The starting design is an 81-residue minibinder that finds no well-defined resting place on its target, the protein with UniProt accession A7UA95. The target sequence used here may be a single domain of that protein. Nothing was measured in the laboratory: all structures and binding effects are computational predictions.

Target sequence: ASLSLLSISDLVPDLQFIFFWMSNAIEILYFIQQKSPAYMQTIELMDDKAGSKESLLSATISANEEAMTILEEVIMYTFQQCVYYITKTLYVVLPGLLDCNPFGTEPSSEQCRRAAGVCVCAVCVMPEAVRRVVSVFQTTSDLLQQYQVHSEIQSQMFAYLFFFTNVSLFNQLIDKGPARGWFQRSRVLQIQASVKILLDWAKGAGHNHLAQKFFAKFCSTVTILASPPQQLSQMSWKALCAEHPSLKPVQLHRILTQYQLMAELGPLPIWQPSSEDEAYIYRTVDLLESFENH

Starting binder sequence: SKVRITIEVEGPPEVAEILAEVIRWLAEQAGAEEVEVRVEDGRVTITITGLSEEMAKYLLELIKRLAEKYGVKVTYEIEEL

Predicted complex (target, then binder):
């Protein structure tokens, strides 16, 4: 049994080994796939002097299928191992995004105050908690590039990491947010700033489309919670559902309830769910998302 | 420290020989100094020389999982160089 590791840097030697195997298995699989049609054509053109052409073709197809099956198992196994180690680390560091203050450094420094005309104490510095998360993504990117992993596999890896981040942060916010004060206005703005740092990393790394697709639920949640009351109170239930399709009705309802509490708003008629959504909300007690992608 | 791994594969000849070629390729990519594959009487023997002990352990774990999947019996020995 391996120890649970808190830092991605402690896992790099193991990840290098696993990425090495995965990358090379992928390359061999592609070579076999590309080579197989041409080789079958070569057999088809052979002189069938001994009547053995059909037997050779059959044996070649069988051998290629078995080799490809073995290589696909290697790729799947190594991909799963990479994801396991990376997400184990990511699970440990992600909660820090909800508690950190991306605006807060030594705010009482006289040097910070003396930078008059620019509020350097409010400058969005990458706090330790955000740096730990970004480091996981950056290390993954570096390893994928180091081993020249095929772009489709890189996309699948980051899609899963953004999905995992989405589920982890959303579930923690919903489950622990009331007790932790994470729905308070100042806290939501801090969370929004921390998320922006990660999204900026994703954009700079060329993964913006994956982040937009797989990190949508948490980002929508933060967007709603950060909205000024004057703007949000003018949006109907139907409009909010249309604006945030990643949120289930029960989840949107819970978010709006927390927003009303934070903003000291009473129930708003405009936020009343449709009759269909209300029935769904009444039947549904599970607000949390699953980490399983079956 | 460097090791030598001797792997014996018993099973249907087509599967055993293909698995041996996959193992040869994986070992070469892992930096093995020498890889020999012998096929004798339906038994395939693979000798991999020059991997670190850590790399050899990872390779052997992968080979064991593949062997279980395909119903091929694998035995091995590791010796230090």
């Amino acid at each position: 049994a391996s120890l649970s590791l808190l830092s991605i840097s402690d896992l790099v030697p193991d990840l290098q080994f696993i990425f090495f195997w995965m990358s090379n298995a992928i390359e061999i699989l592609y070579f076999i796939q590309q080579k197989s049609p041409a080789y079958m054509q070569t057999i088809e053109l052979m002189d069938d002097k001994a009547g053995s052409k059909e037997s050779l073709l059959s044996a070649t197809i069988s051998a290629n299928e078995e080799a490809m099956t073995i290589l696909e198992e290697v790729i799947m196994y190594t991909f799963q191992q990479c994801v396991y180690y990376i997400t184990k680390t990511l699970y440990v560091v992600l909660p820090g995004l909800l508690d950190c203050n991306p605006f807060g450094t030594e705010p009482s420094s006289e040097q910070c105050r003396r930078a008059a005309g620019v509020c350097v104490c409010a400058v969005c510095v990458m706090p330790e908690a955000v740096r730990r998360v970004v480091s996981v993504f950056q290390t993954t990117s570096d390893l994928l590039q180091q081993y020249q992993v095929h772009s489709e596999i890189q996309s699948q890896m980051f899609a899963y990491l953004f999905f995992f981040t989405n589920v982890s942060l959303f579930n923690q916010l919903i489950d622990k947010g009331p007790a932790r004060g994470w729905f308070q206005r100042s806290r939501v703005l801090q969370i929004q700033a921390s998320v922006k740092i990660l999204l900026d990393w994703a954009k700079g790394a060329g993964h913006n489309h994956l982040a937009q697709k797989f990190f949508a639920k948490f980002c929508s949640t933060v967007t709603i919670l950060a909205s000024p009351p004057q703007q949000l109170s003018q949006m109907s239930w139907k409009a909010l559902c249309a604006e945030h399709p990643s949120l289930k009705p029960v989840q949107l309802h819970r978010i709006l309830t927390q927003y009303q509490l934070m903003a000291e708003l009473g129930p708003l008629p405009i936020w009343q769910p449709s009759s269909e959504d209300e029935a769904y909300i009444y039947r549904t007690v599970d607000l949390l998302e699953s980490f399983e992608n079956h | 420290s460097k090791v030598r791994i001797t792997i014996e594969v018993e099973g249907p000849p087509e599967v055993a020989e293909i698995l041996a070629e996959v193992i040869r390729w994986l070992a070469e990519q892992a930096g093995a100094e020498e890889v020999e594959v012998r096929v004798e009487d339906g038994r395939v023997t693979i000798t991999i020389t020059g991997l670190s002990e850590e790399m050899a352990k990872y390779l052997l774990e992968l080979i064991k999982r593949l062997a279980e999947k395909y119903g091929v019996k694998v035995t091995y020995e590791i010796e230090e160089l």

Each candidate is made by mutating the template, meaning the best design so far.

## Candidate 1: Q29E/M55F

Binder residues Gln29, in helix 1, and Met55, in helix 2, have no reliable partners on the target. Should Q29E/M55F go into the next round of design? There is no reason to include it; predicted binding seems just as poor. The added negative charge and aromatic ring leave the binder's placement uncertain, with no contacts to interpret. The starting design remains the template.

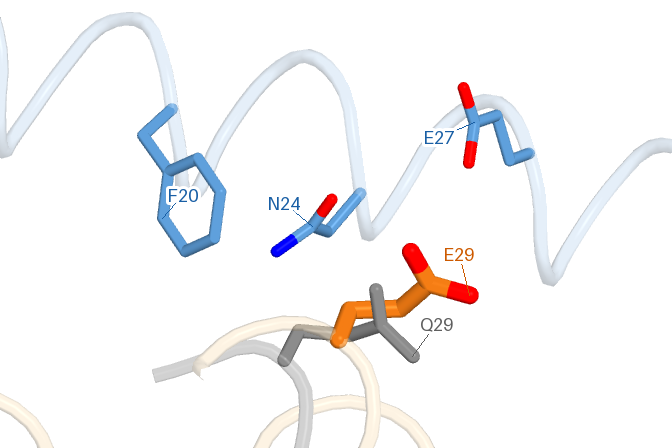
Q29E is shown with target Phe20, Asn24 and Glu27, with the old side chain in gray, the new one in orange and the target's residues in blue. Throughout, dashed lines are the polar contacts of just the one model drawn; a bond that most other predictions lack is treated as absent in the text.

## Candidate 2: Q29E/L62F

Like Gln29, the binder's Leu62 in helix 2 has no contacts that can be trusted. Does the Q29E/L62F variant lose affinity for the target? No, but its predicted affinity stays equally low. Pairing Glu29 with a phenylalanine at this position also fails to settle the binder, so neither mutation is kept.

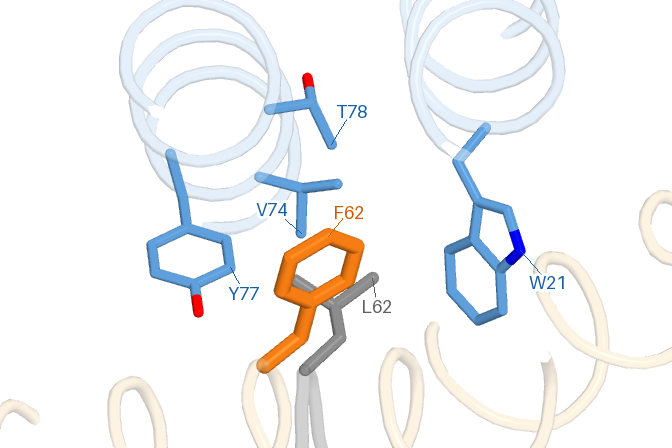
L62F is shown with target Trp21, Val74, Tyr77 and Thr78.

## Candidate 3: Q29E/R65Y/L81K

The template is still unplaced, so its Gln29, helix 2 residue Arg65 and terminal Leu81 have no defined partners. Does what little binding is predicted survive Q29E/R65Y/L81K? Yes, and it is computed to improve greatly.

The binder now takes a definite position. Its Glu29 lies against target Asn24 and Ile28, while its Tyr65 hydrogen-bonds to target Glu73 and rests against both Glu73 and Tyr77. Binder Lys81 makes no lasting contact. Tyrosine plausibly suits this spot because it offers a ring to an aromatic neighbor and a hydrogen bond to an acidic one. Q29E did not help in the earlier pairs, but the three effects are not separated here. All three mutations enter the template.

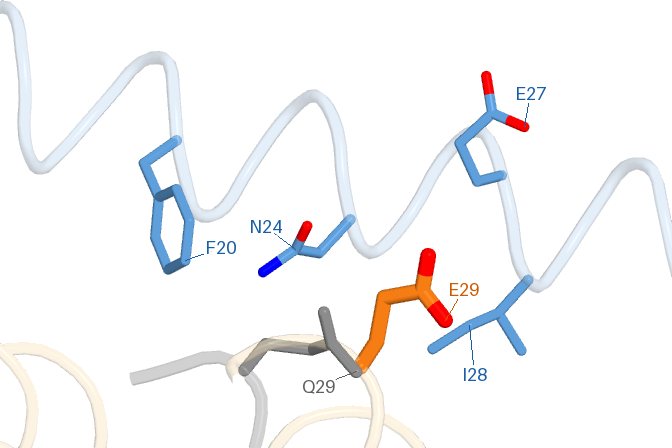
Q29E is shown with target Phe20, Asn24, Glu27 and Ile28.

## Candidate 4: A30Y/Y58T

Binder Ala30, in helix 1, nestles against target Phe20 and Trp21. Binder Tyr58, in helix 2, touches target Ile18, Trp21, Thr78 and Gln81, with a hydrogen bond to Gln81. Does A30Y/Y58T raise binding? It doesn't; it lowers predicted binding sharply.

The binder no longer docks reliably. Tyrosine may be too large for the space alanine occupied, while threonine removes a broad aromatic surface and is less comfortable in a helix. Either could be responsible, and both are discarded.

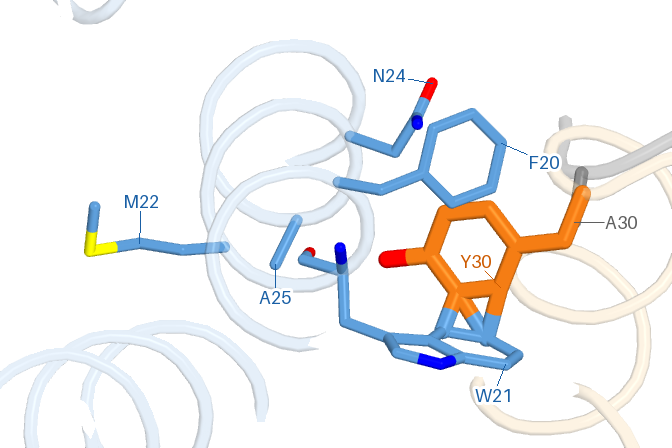
A30Y is shown with target Phe20, Trp21, Met22, Asn24 and Ala25.

## Candidate 5: E29R/Y65R/K81L

In the template, Glu29 touches target Asn24 and Ile28, Tyr65 engages target Glu73 and Tyr77, and Lys81 has no steady partner. Does E29R/Y65R/K81L make this a weaker binder? Yes, it is predicted to be much weaker.

Binder Arg29 keeps the old neighbors, reaches target Glu27 and hydrogen-bonds to target Asn24. Binder Arg65 still touches target Tyr77 but loses Glu73, despite their opposite charges. Binder Tyr58 also trades packing against target Gln81 for Phe17. Losing the tyrosine at 65 is a likely cost, and the extra contacts at 29 do not rescue the design. The template stands.

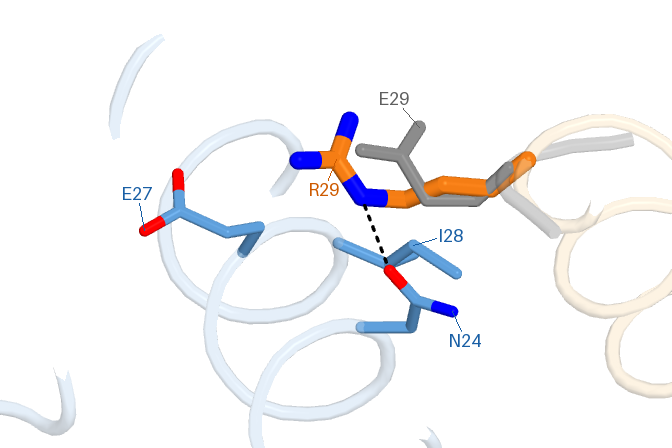
E29R is shown with target Asn24, Glu27 and Ile28.

## Candidate 6: Y65L/K81L

Here leucines replace binder Tyr65, the partner of target Glu73 and Tyr77, and the unengaged Lys81. Should Y65L/K81L go into the affinity-maturation round? No; it seems to undermine predicted binding severely.

The complex loses its defined arrangement. Since position 81 has shown no steady contact as either lysine or leucine, Y65L is the likelier cause. A hydrophobic side chain without a ring or hydroxyl appears insufficient there. Neither mutation is carried forward.

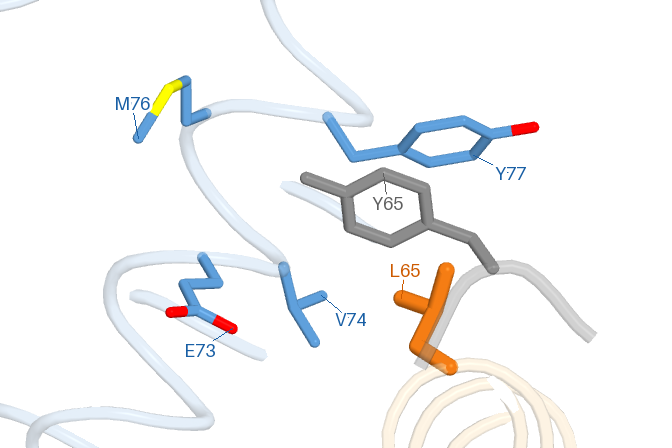
Y65L is shown with target Glu73, Val74, Met76 and Tyr77.

## Candidate 7: I18F/Y65R/K81L

The binder's Ile18, in helix 1, rests on target Ala63, Glu66 and Ala67. Its Tyr65 holds target Glu73 and Tyr77, and its Lys81 is free. Does the I18F/Y65R/K81L variant lose affinity? Yes, much of the predicted affinity is lost.

No dependable binding position remains. Y65R/K81L already accompanied a large decline, so phenylalanine cannot take the blame alone, although its ring may crowd the target helix. The template is unchanged.

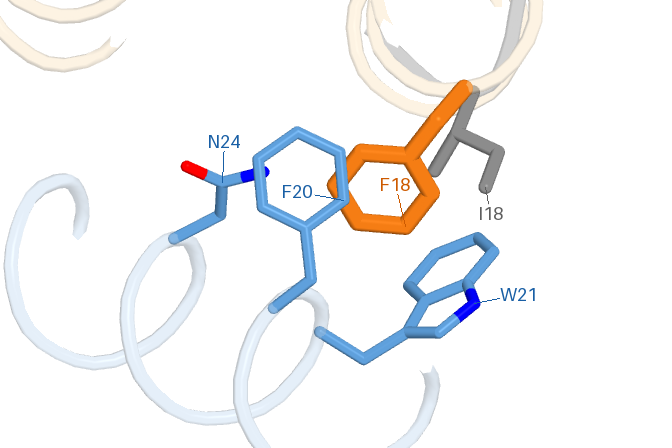
I18F is shown with target Phe20, Trp21 and Asn24, with the old binder laid onto the new pose.

## Candidate 8: E54R/Y58F/L62I

Along binder helix 2, Glu54 touches target Phe17; Tyr58 meets target Ile18, Trp21, Thr78 and Gln81; and Leu62 sits among target Trp21, Val74 and Tyr77. Does binding survive E54R/Y58F/L62I intact? Yes, and it is predicted to improve substantially.

Binder Arg54 stays against target Phe17 and adds a salt bridge to Asp14. Binder Phe58 gives up the hydrogen bond to target Gln81 and lies among Phe17, Ile18, Trp21, Tyr77 and Thr78. Binder Ile62 keeps leucine's partners. Elsewhere, binder Leu26 shifts from target Trp21 to Val74, and binder Ala30 leaves target Phe20.

Swapping a negative charge for a positive one near an aspartate is an appealing explanation, though no mutation is tested alone. This candidate becomes the template.

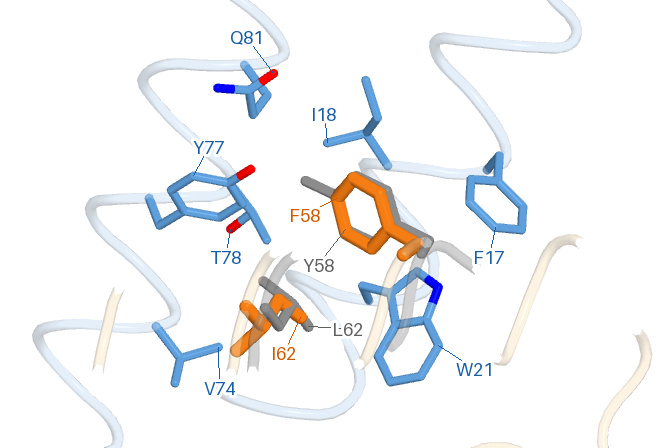
Y58F/L62I is shown with target Phe17, Ile18, Trp21, Val74, Tyr77, Thr78 and Gln81.

## Candidate 9: I18Y/Y70K

Binder Ile18 now contacts target Ala63, Glu66, Ala67 and Ile70, while binder Tyr70, in helix 2, covers target Ile70 and Glu73. Does I18Y/Y70K raise binding? It doesn't; computed binding falls steeply.

The binder's placement becomes uncertain again. Both aromatic replacements at binder position 18 have accompanied large losses, which may mean space is tight, though neither came alone. Lysine may also cover target Ile70 less well than a ring does. Both mutations are dropped.

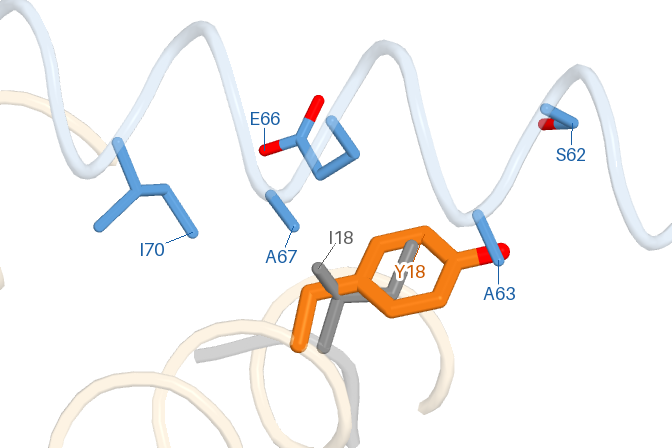
I18Y is shown with target Ser62, Ala63, Glu66, Ala67 and Ile70.

## Candidate 10: E53K/F58Y

Binder Glu53, in helix 2, has no persistent target contact, whereas Phe58 touches target Phe17, Ile18, Trp21, Tyr77 and Thr78. Does E53K/F58Y make this a weaker binder? No, it is predicted to be a stronger one.

The restored Tyr58 now hydrogen-bonds to target Asp14 and lies against Asp14, Phe17 and Ile18. Binder Leu26 returns from target Val74 to Trp21 and gains a backbone hydrogen bond to target Asn24, while binder Ala30 regains target Phe20.

With binder Arg54 and Ile62 present, tyrosine seems to find a different use for its hydroxyl. Binder Lys53 has no steady partner but might contribute through longer-range attraction to acidic residues. Both mutations join the template.

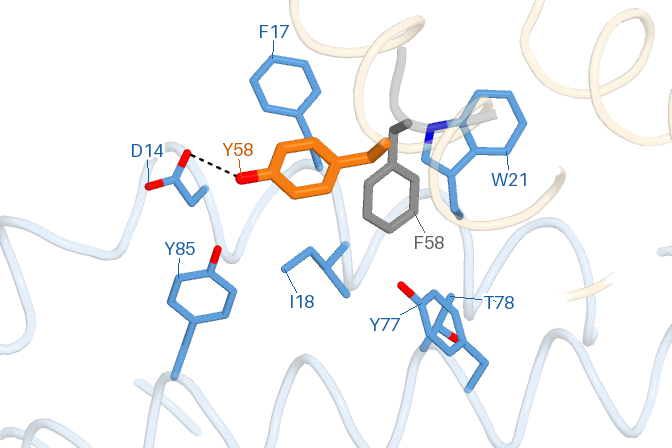
F58Y is shown with target Asp14, Phe17, Ile18, Trp21, Tyr77, Thr78 and Tyr85.

## Candidate 11: L19Y/E61Y

Binder Leu19, in helix 1, presses against target Ile70, and binder Glu61, in helix 2, just grazes target Tyr77. Should L19Y/E61Y go into the affinity-maturation round? No; it seems to do serious harm to predicted binding.

Binder Tyr19 only brushes target Ile70, and binder Tyr61 makes similarly faint contact with target Tyr77. Binder Ile18 slips from target Ile70 to Ala63, and binder Leu51 loses target Trp21. The larger side chains apparently loosen existing packing while adding little, so the template is retained.

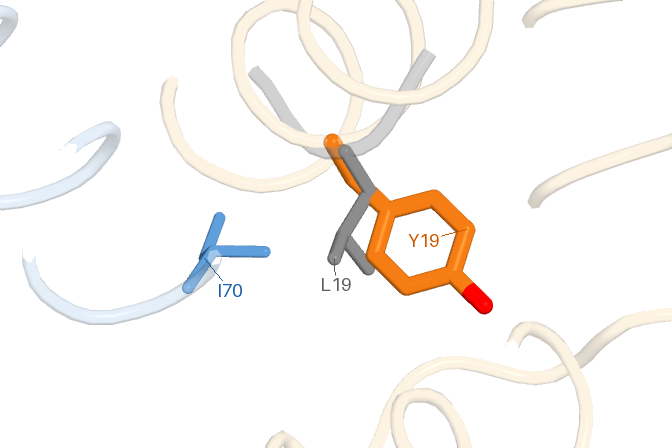
L19Y is shown with target Ile70.

## Candidate 12: Y58W

Binder Tyr58 hydrogen-bonds to target Asp14 and also touches Phe17 and Ile18. Does the Y58W variant lose affinity? No, predicted affinity is roughly preserved.

Tryptophan keeps target Phe17 and Ile18 and reaches Tyr85, but lets go of Asp14. Binder Lys57 forms a salt bridge to that aspartate, while binder Met55 loses its packing against target Trp21. These gains and losses plausibly cancel. The template keeps Tyr58.

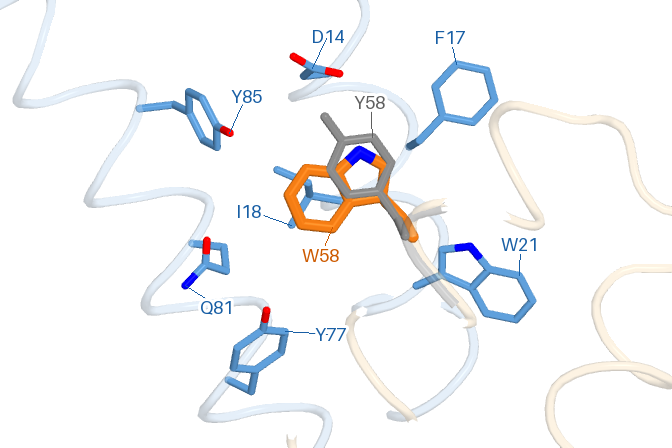
Y58W is shown with target Asp14, Phe17, Ile18, Trp21, Tyr77, Gln81 and Tyr85.

## Candidate 13: K53E/Y70F

Binder Lys53 has no regular partner, and binder Tyr70 lies over target Ile70 and Glu73. Does binding survive K53E/Y70F intact? No, it is predicted to weaken greatly.

Binder Phe70 keeps both neighbors and adds target Thr69, while binder Glu53 stays unengaged. The losses appear elsewhere: binder Lys69's salt bridge to target Glu73, binder Leu26's backbone hydrogen bond to target Asn24, and binder Glu29's contact with target Ile28. The charge reversal or the missing hydroxyl may shift the binder, but the contacts do not reveal which. Neither mutation is kept.

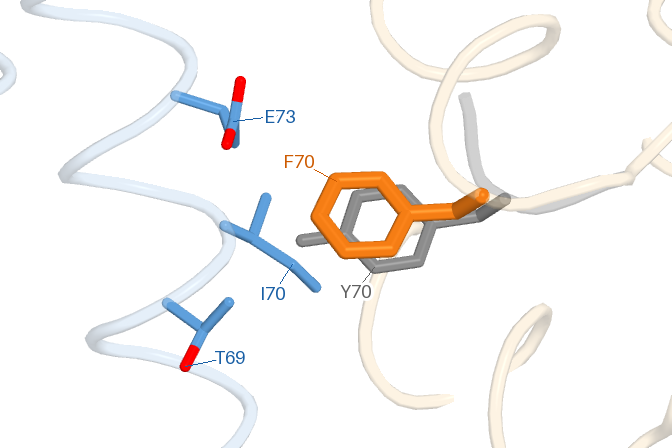
Y70F is shown with target Thr69, Ile70 and Glu73.

## Candidate 14: E21Q/E61M/K81L

Binder Glu21, in helix 1, and Lys81 make no lasting contact, and binder Glu61 only skims target Tyr77. Does E21Q/E61M/K81L raise binding? It doesn't; predicted binding is essentially flat.

Binder Met61 settles against target Tyr77, while binder Gln21 and Leu81 find no partners. The added contact brings no evident benefit, and the template stays. The tolerance of K81L here supports the inference that it did not drive the earlier declines.

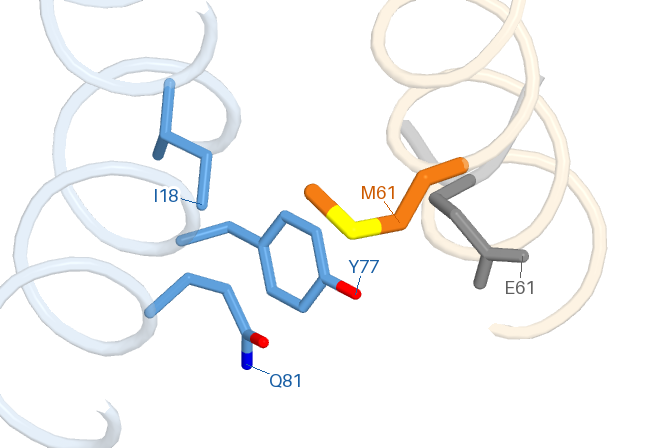
E61M is shown with target Ile18, Tyr77 and Gln81.

## The resulting design

Candidate 10 is the best overall and is predicted to bind far better than the starting design, with a well-defined interface. It carries Q29E/E53K/E54R/L62I/R65Y/L81K, with position 58 back at its original tyrosine.

Final binder sequence: SKVRITIEVEGPPEVAEILAEVIRWLAEEAGAEEVEVRVEDGRVTITITGLSKRMAKYLLEIIKYLAEKYGVKVTYEIEEK

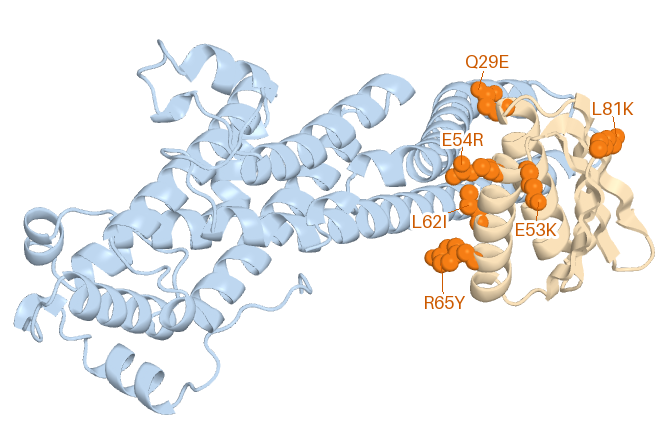
The whole final complex is shown with the target in pale blue, the binder in pale orange and the side chains that differ from the start as orange spheres.

## What the target wants

The predictions favor two binder helices laying hydrophobic side chains across the target's helical face. Binder Leu26, Ala30, Met55, Leu59 and Ile62, joined by Leu51 from a strand, surround target Trp21. Binder Ile18, Leu19, Val22, Leu66 and Tyr70 gather around target Ile70, and binder Trp25 covers target Ile28, Ile32 and Ala67.

The favored design also gives two acidic residues a tyrosine and a positive partner each. Target Asp14 meets binder Tyr58 and Arg54, and target Glu73 meets binder Tyr65 and Lys69. Binder position 58 appears to need an aromatic ring, with tryptophan about as good as tyrosine. Lysine is favored at 53, though it was never changed alone.

The predictions argue against replacing binder Tyr65 with arginine or leucine. More tentatively, because the mutations came in groups, they discourage aromatic bulk at binder positions 18, 19 and 30, threonine at 58, and lysine or phenylalanine in place of Tyr70.